# Fitting a minibinder to the helices of a fungal adaptin-like protein

This site poses a problem of mixed chemistry. Its helices display leucine, valine and methionine right beside charged and polar side chains, so a binder has to cover the oily patches without stranding polar groups away from water.

The target is a clathrin/coatomer adaptor adaptin-like N-terminal domain-containing protein from Agaricomycetes, and the binder has 73 residues. All structures and binding outcomes here are computed, and none has been measured.

Target sequence: MDVPFLSSGAMSRAHYALVRNVEDATSPPMADQYLLEEVENIRSRLSRPTSARQTKECLITLLYCSMNCTVPLPSLECALPHALNLAEAGKSVQDKRIGYLYCVDMMPKSHELQLMLVNTLRKDIEALEVSRICLALDVLIQDPSEDVVPAIRDRLQDLLSHNSSTSCTTARVASLQIA

Starting binder: RRRRFFDSPEDRRERLERMPRIMSFLGVDMSGFDPDFLPGSSSFLGRLLALLASDDPEAIREFLKSYRRYKRS

Predicted structure:
């Protein structure tokens, strides 16, 4: 297995070690054991105060585990408040994107935090920064919500109509309306 | 009922369909990617997801180019 491995240090050693162990596992049950163990390690880590960087790394590794484990995983809902906080308060658009991705992919539609997710998206769509607006639109395009689009309808029309909006924003609003 | 679960073939297919949607959400062109490549994809997914932490879309694109050449060989 010689796929180039980027060792830029963007992730902790634990993530890369997990990926290698799963890749080198001689059977699916062995790979699943590595994944289950790391899920429990991450749940423990998230029960303590964590930095935004640590949260981001945990969420990425949990997404990896959720895609690769062949047996049921423990509920990953314990990470949802952390993901939501990263989506709301992340310092970069990419950090926020990771938080939103986790929420969209992992949060059941009946979950109590859905209302908080709606509010976070509204804040970003109502922001001045084009990057935040585009991010929130990207989330809605990939995960349309019957609760969010009606609540922001006036803002969407403002972005199309009155605007000095960018072509990036306009294209995204058009894609959302088709969806 | 829940977004994720269980060992059923349907649950595995959902995960494979998740991957292209997630990559599209992240702005990554997945044309030419084989979504049925699950066993080898654990290494691919782990490295691709790690690149998200780098906040570098060009690094993601270069990784995908390298991976395509590797799988063709």
């Amino acid at each position: 297995m010689d796929v180039p491995f980027l060792s830029s240090g963007a992730m902790s050693r634990a993530h890369y070690a997990l990926v290698r162990n799963v890749e080198d596992a001689t059977s699916p049950p062995m790979a699943d054991q590595y994944l289950l163990e790391e899920v429990e390690n991450i749940r423990s880590r998230l029960s303590r105060p964590t930095s935004a960087r640590q949260t981001k790394e945990c969420l990425i590794t949990l997404l990896y585990c959720s895609m690769n484990c062949t047996v049921p995983l423990p509920s990953l809902e314990c990470a949802l408040p952390h993901a939501l906080n990263l989506a709301e308060a992340g310092k970069s658009v990419q950090d926020k994107r990771i938080g939103y991705l986790y929420c969209v992919d992992m949060m059941p539609k009946s979950h109590e935090l859905q209302l908080m997710l709606v509010n976070t998206l509204r804040k970003d769509i109502e922001a001045l920064e084009v990057s935040r607006i585009c991010l929130a639109l990207d989330v809605l395009i990939q995960d349309p919500s019957e609760d969010v689009v009606p609540a922001i309808r006036d803002r969407l029309q403002d972005l199309l109509s009155h605007n000095s909006s960018t072509s990036c924003t306009t294209a995204r609003v058009a894609s959302l309306q088709i969806a | 009922r829940r977004r994720r679960f269980f060992d059923s073939p349907e649950d595995r297919r959902e995960r494979l369909e998740r991957m292209p949607r997630i990559m599209s959400f992240l702005g990554v062109d997945m044309s030419g990617f084989d979504p049925d490549f699950l066993p080898g994809s654990s290494s691919f997914l782990g490295r691709l997801l790690a690149l998200l932490a780098s906040d570098d879309p060009e690094a993601i694109r270069e990784f995908l180019k390298s991976y395509r050449r590797y799988k063709r060989s």

Each variant is built on the best design so far and compared with it. Replacements always refer to the binder.

## Helices 1 and 3 and a neighbouring loop

Binder D55, in the loop after helix 3, rests against target Q94. Does D55N make predicted binding tighter, looser or the same?

Result: About the same, so the starting design stays. Asparagine keeps the Q94 contact, suggesting that the negative charge matters little here.

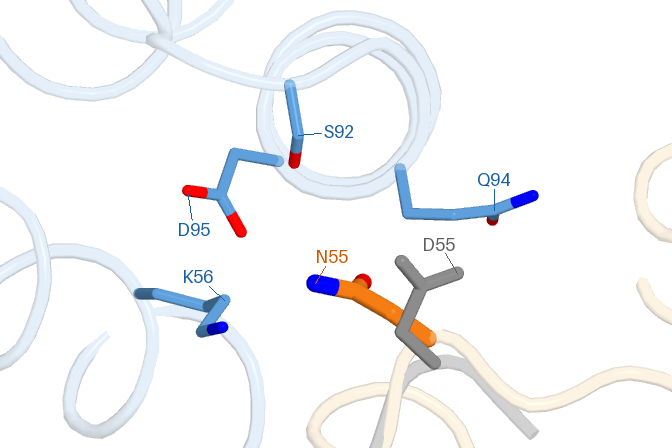
D55N near target K56 and Q94, with the old side chain gray, the new one orange and target residues blue. Dashes in these pictures mark polar contacts in a single prediction; only those that persist from model to model count as bonds in the text.

In helix 1, binder R18 hydrogen-bonds to target S66, touches M67 and forms a salt bridge with D105. Binder F25 lies against target R97, L101, V139 and Q142. Is R18K+F25D likely to compromise the hold?

Result: Yes, the predicted hold weakens, and no reliable binding arrangement emerges. Putting a carboxylate on a largely oily patch is a plausible cause, though the lysine may contribute.

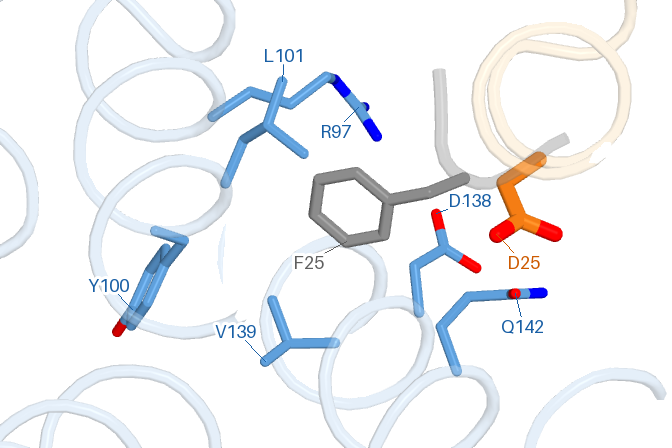
F25D, overlaid on the earlier design's pose, with target R97, L101, V139 and Q142.

Binder G46, in helix 3, makes a backbone hydrogen bond to target H15. Does G46E tend to improve or spoil binding?

Result: It is predicted to spoil it, leaving the binder's placement uncertain. Glycine lets a helix approach closely, and glutamate probably finds no room.

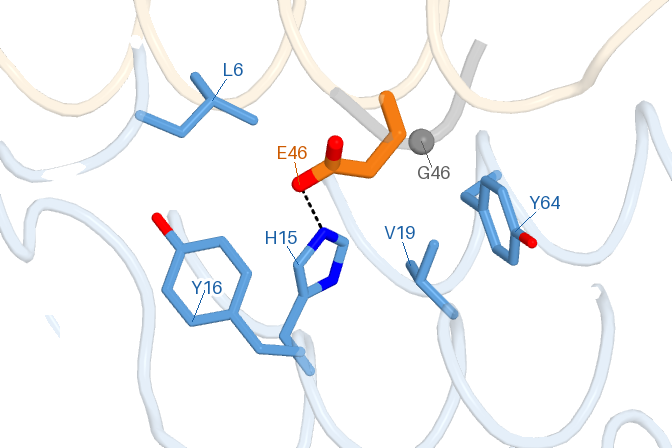
G46E with target H15, Y16, V19 and Y64.

R18Q replaces the binder arginine that engages target S66, M67 and D105. Which way, if any, does binding move?

Result: Neither way in the prediction, and R18 stays. The binder shifts, and glutamine only grazes target M67. The salt bridge appears dispensable, which points tentatively to F25D as the trouble in the earlier pair.

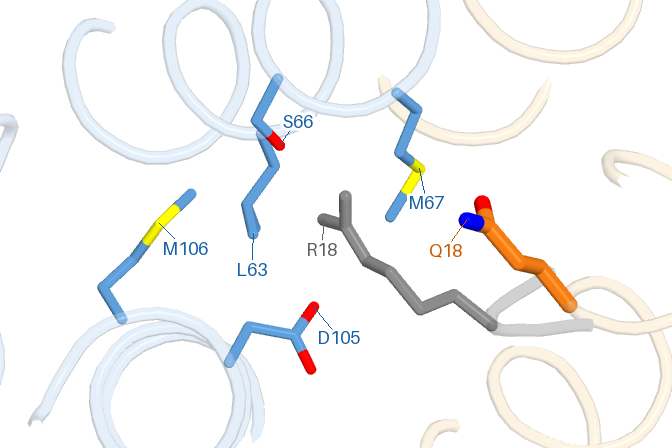
R18Q with target S66, M67 and D105.

In helix 3, binder S42 brushes target V19, V22, E23, Y64 and N68, while binder A53 sits against target A10 and M11. Is S42V+A53D tighter, looser or the same?

Result: Looser in the model, with no dependable pose. Aspartate brings charge to a nonpolar contact, and branched valine could crowd its neighbours. Either could be responsible.

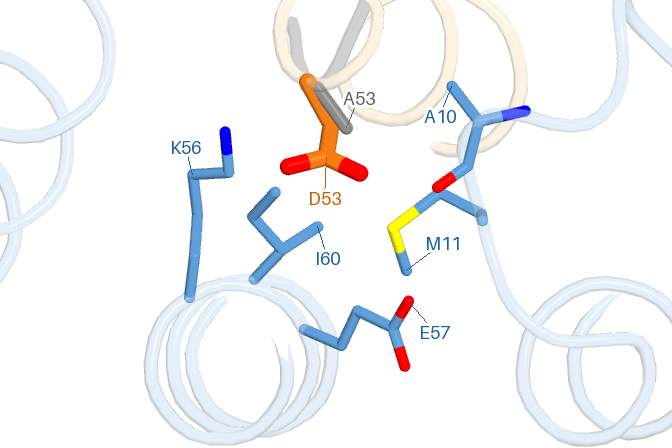
A53D with target A10, M11, K56 and E57.

In helix 1, binder R21 lightly touches target Q142, and binder I22 meets target M67 and L101. Would R21Y+I22V compromise the hold?

Result: Probably, as predicted binding falls and the docking becomes uncertain. The tyrosine ring may fit poorly, or the shorter valine may leave a gap.

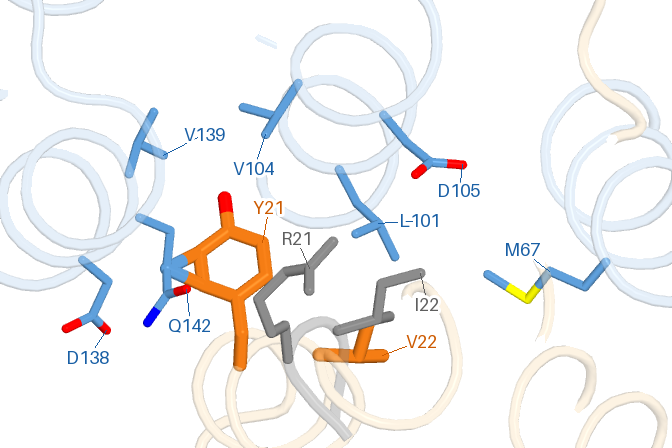
R21Y+I22V with target M67, L101, V104 and Q142.

## The N-terminus and the start of helix 3

Binder R1 has no lasting target contact, and binder S42 skims the surface around target V22, E23 and Y64. Does R1H+S42P improve or spoil binding?

Result: It improves predicted binding and becomes the best design so far. The binder repositions, with P42 against target V22 and E23 and a backbone hydrogen bond to Y64. Binder R21 also gains contact with target L101 and V104.

Proline often suits a helix's first turn, where it may stiffen the backbone while offering a nonpolar ring. H1 still has no stable partner, so proline is the likelier contributor, although it is not tested alone.

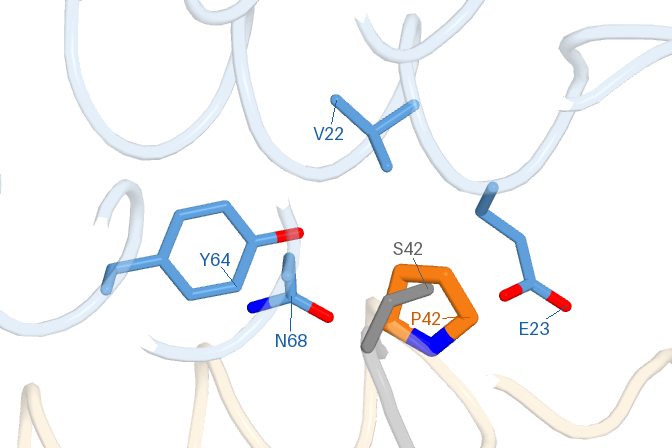
S42P with target V22, E23, Y64 and N68.

## The two helical faces

Binder R21 now lies on target L101 and V104 and pairs with D105, while binder S24 hydrogen-bonds to target Q142. In which direction does R21L+S24R move binding?

Result: Upward in the prediction, and both replacements carry forward. Binder L21 contacts target L101, V104, D105 and Q142, and binder R24 leans on Q142. Leucine's fit to the oily patch may outweigh the lost salt bridge and hydrogen bond, though the pair shares the credit.

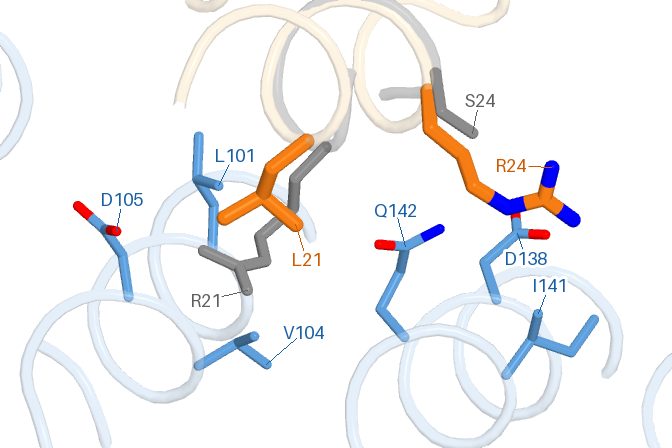
R21L+S24R with target L101, V104, D105, D138 and Q142.

Binder L45, in helix 3, touches target Y64 and M67, while binder R72, in helix 4, has no persistent contact. Is L45V+R72A tighter, looser or the same?

Result: Tighter, as modelled, making this the best design so far. Valine keeps the M67 contact, and binder R15 and P42 both reach target N68, though P42 loses its hydrogen bond to Y64. The smaller side chain may let the helix settle differently, but an indirect effect of A72 remains possible.

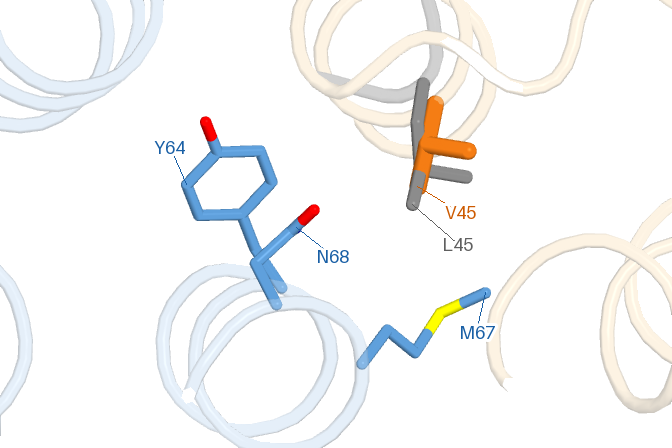
L45V with target Y64, M67 and N68.

Binder L21 covers target L101 and V104 and touches D105 and Q142. Would L21H compromise the hold?

Result: Yes, the expected hold is weaker. Histidine keeps V104 and adds a hydrogen bond to Q142, but loses L101 and D105. That bond apparently does not repay the loss of leucine's nonpolar fit.

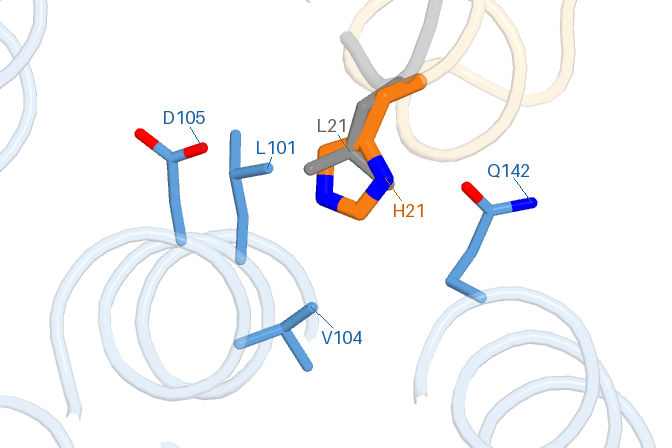
L21H with target L101, V104, D105 and Q142.

Binder R24 rests on target Q142, and binder A50, in helix 3, grazes target A10, M11 and Y16. Does R24N+A50I improve or spoil binding?

Result: The prediction says it spoils it. Asparagine hydrogen-bonds to Q142, and isoleucine reaches target F5, M11, H15 and Y16. Yet binder A53 loses target A10, hinting that the added bulk displaces helix 3. Losing the arginine could also matter.

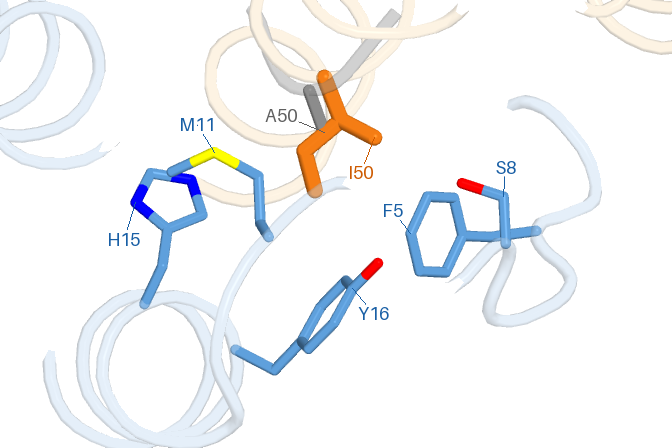
A50I with target F5, M11, H15 and Y16.

Binder L21 sits on the patch around target L101 and V104, and binder G46 lies just against target H15, V19 and Y64. Which way does L21N+G46I move binding?

Result: Sharply downward in the model, with no trustworthy pose. Both replacements echo earlier variants, with a polar group at 21 and bulk at 46, but their effects cannot be separated.

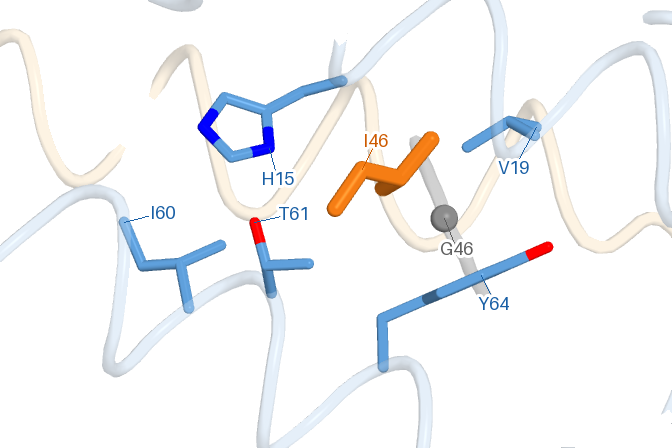
G46I with target H15, V19 and Y64.

## Helix 2 and positions along the interface

Binder P39, in helix 2, makes no sustained contact with the target. Is P39V tighter, looser or the same?

Result: Tighter by prediction, and V39 joins the best design so far. Valine has no steady target contact either. Elsewhere, binder F5 gains target T70 and binder I22 trades target M67 for L101, while binder L21 loses target D105. Removing proline may let the backbone adjust, but the contacts do not clearly explain the gain.

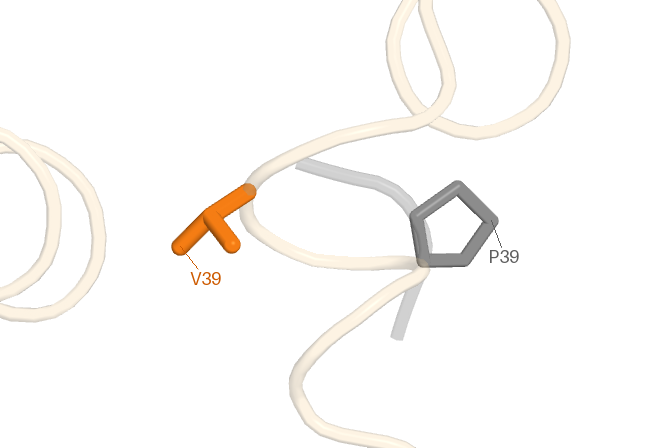
P39V, with the old binder overlaid on the new pose and no target residue close enough to draw.

Binder A50 nestles against target Y16. Would A50S compromise the hold?

Result: Yes, the predicted hold is far weaker. Serine still touches Y16, but the binder shifts and its F5, R24 and F25 lose target T70, D138 and L135, respectively. A hydroxyl may be costly in this snug spot, and serine also favors helices less than alanine does.

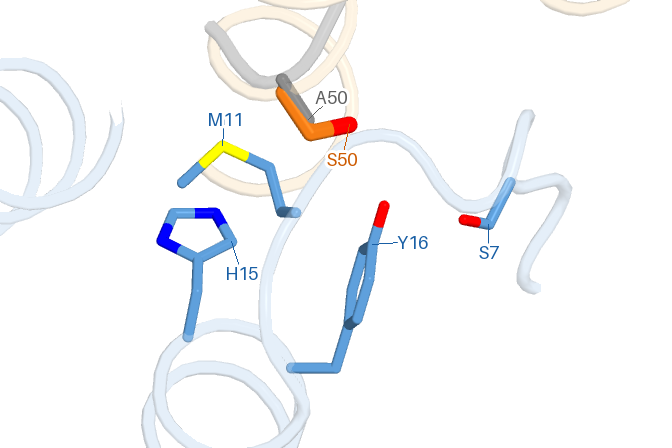
A50S with target M11, H15 and Y16.

Binder M19, in helix 1, makes only glancing contact with target M67. Does M19G improve or spoil binding?

Result: It spoils predicted binding badly, and no convincing pose remains. So light a contact hardly explains this. More likely, glycine destabilizes the helix or removes packing within the binder.

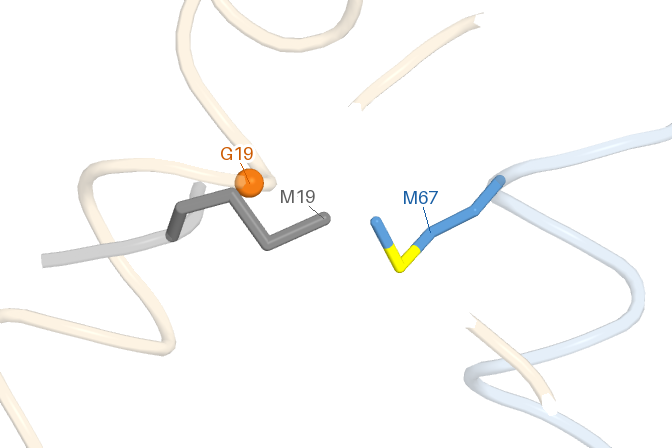
M19G with target M67.

## Helix 4

Binder S66 brushes target F5, and binder R69 has no regular target partner. In which direction does S66F+R69E move binding?

Result: No clear change is predicted, so neither replacement is kept. Neither new side chain holds a target contact, which may be why such different chemistry is tolerated.

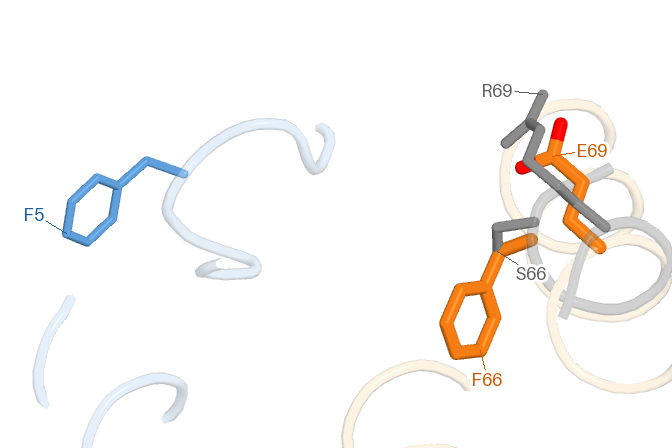
S66F+R69E with target F5.

## What this target wants

The best design overall carries R1H+R21L+S24R+P39V+S42P+L45V+R72A. It is predicted to bind far better than the start, with a confidently modelled interface.

Final binder: HRRRFFDSPEDRRERLERMPLIMRFLGVDMSGFDPDFLVGSPSFVGRLLALLASDDPEAIREFLKSYRRYKAS

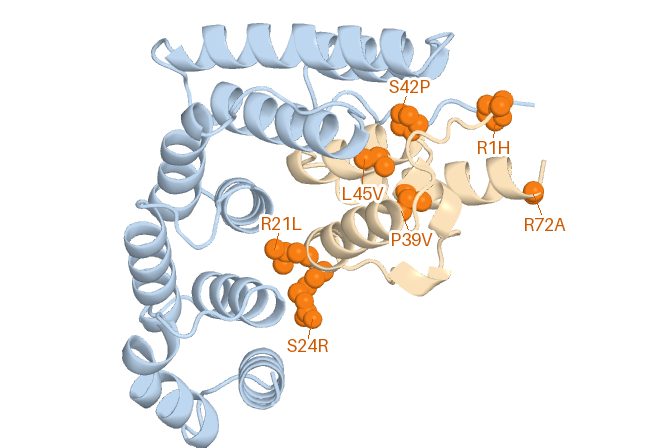
The final complex, with the target pale blue, the binder pale orange and side chains that differ from the start shown as orange spheres.

On helix 1, the predictions favor nonpolar side chains: binder L21 and I22 over target L101, and binder F25 against target R97, L135 and V139. Alongside them, binder R24 pairs with target D138 and binder R18 with target D105, although glutamine does about as well at 18.

On helix 3, they favor compact residues: binder P42 by target V22, V45 on target M67, G46 by target H15, and alanines at 50 and 53 against target Y16 and M11. Binder L49 and L52 add nonpolar contact with target L63, Y64 and I98. Away from the target, valine is preferred to proline at binder position 39, and methionine to glycine at 19.

The predictions argue against polar residues at binder positions 21 and 50 and against enlarging G46. Aspartate at 25 or 53 and isoleucine at 50 also look risky, though each appears only alongside another replacement.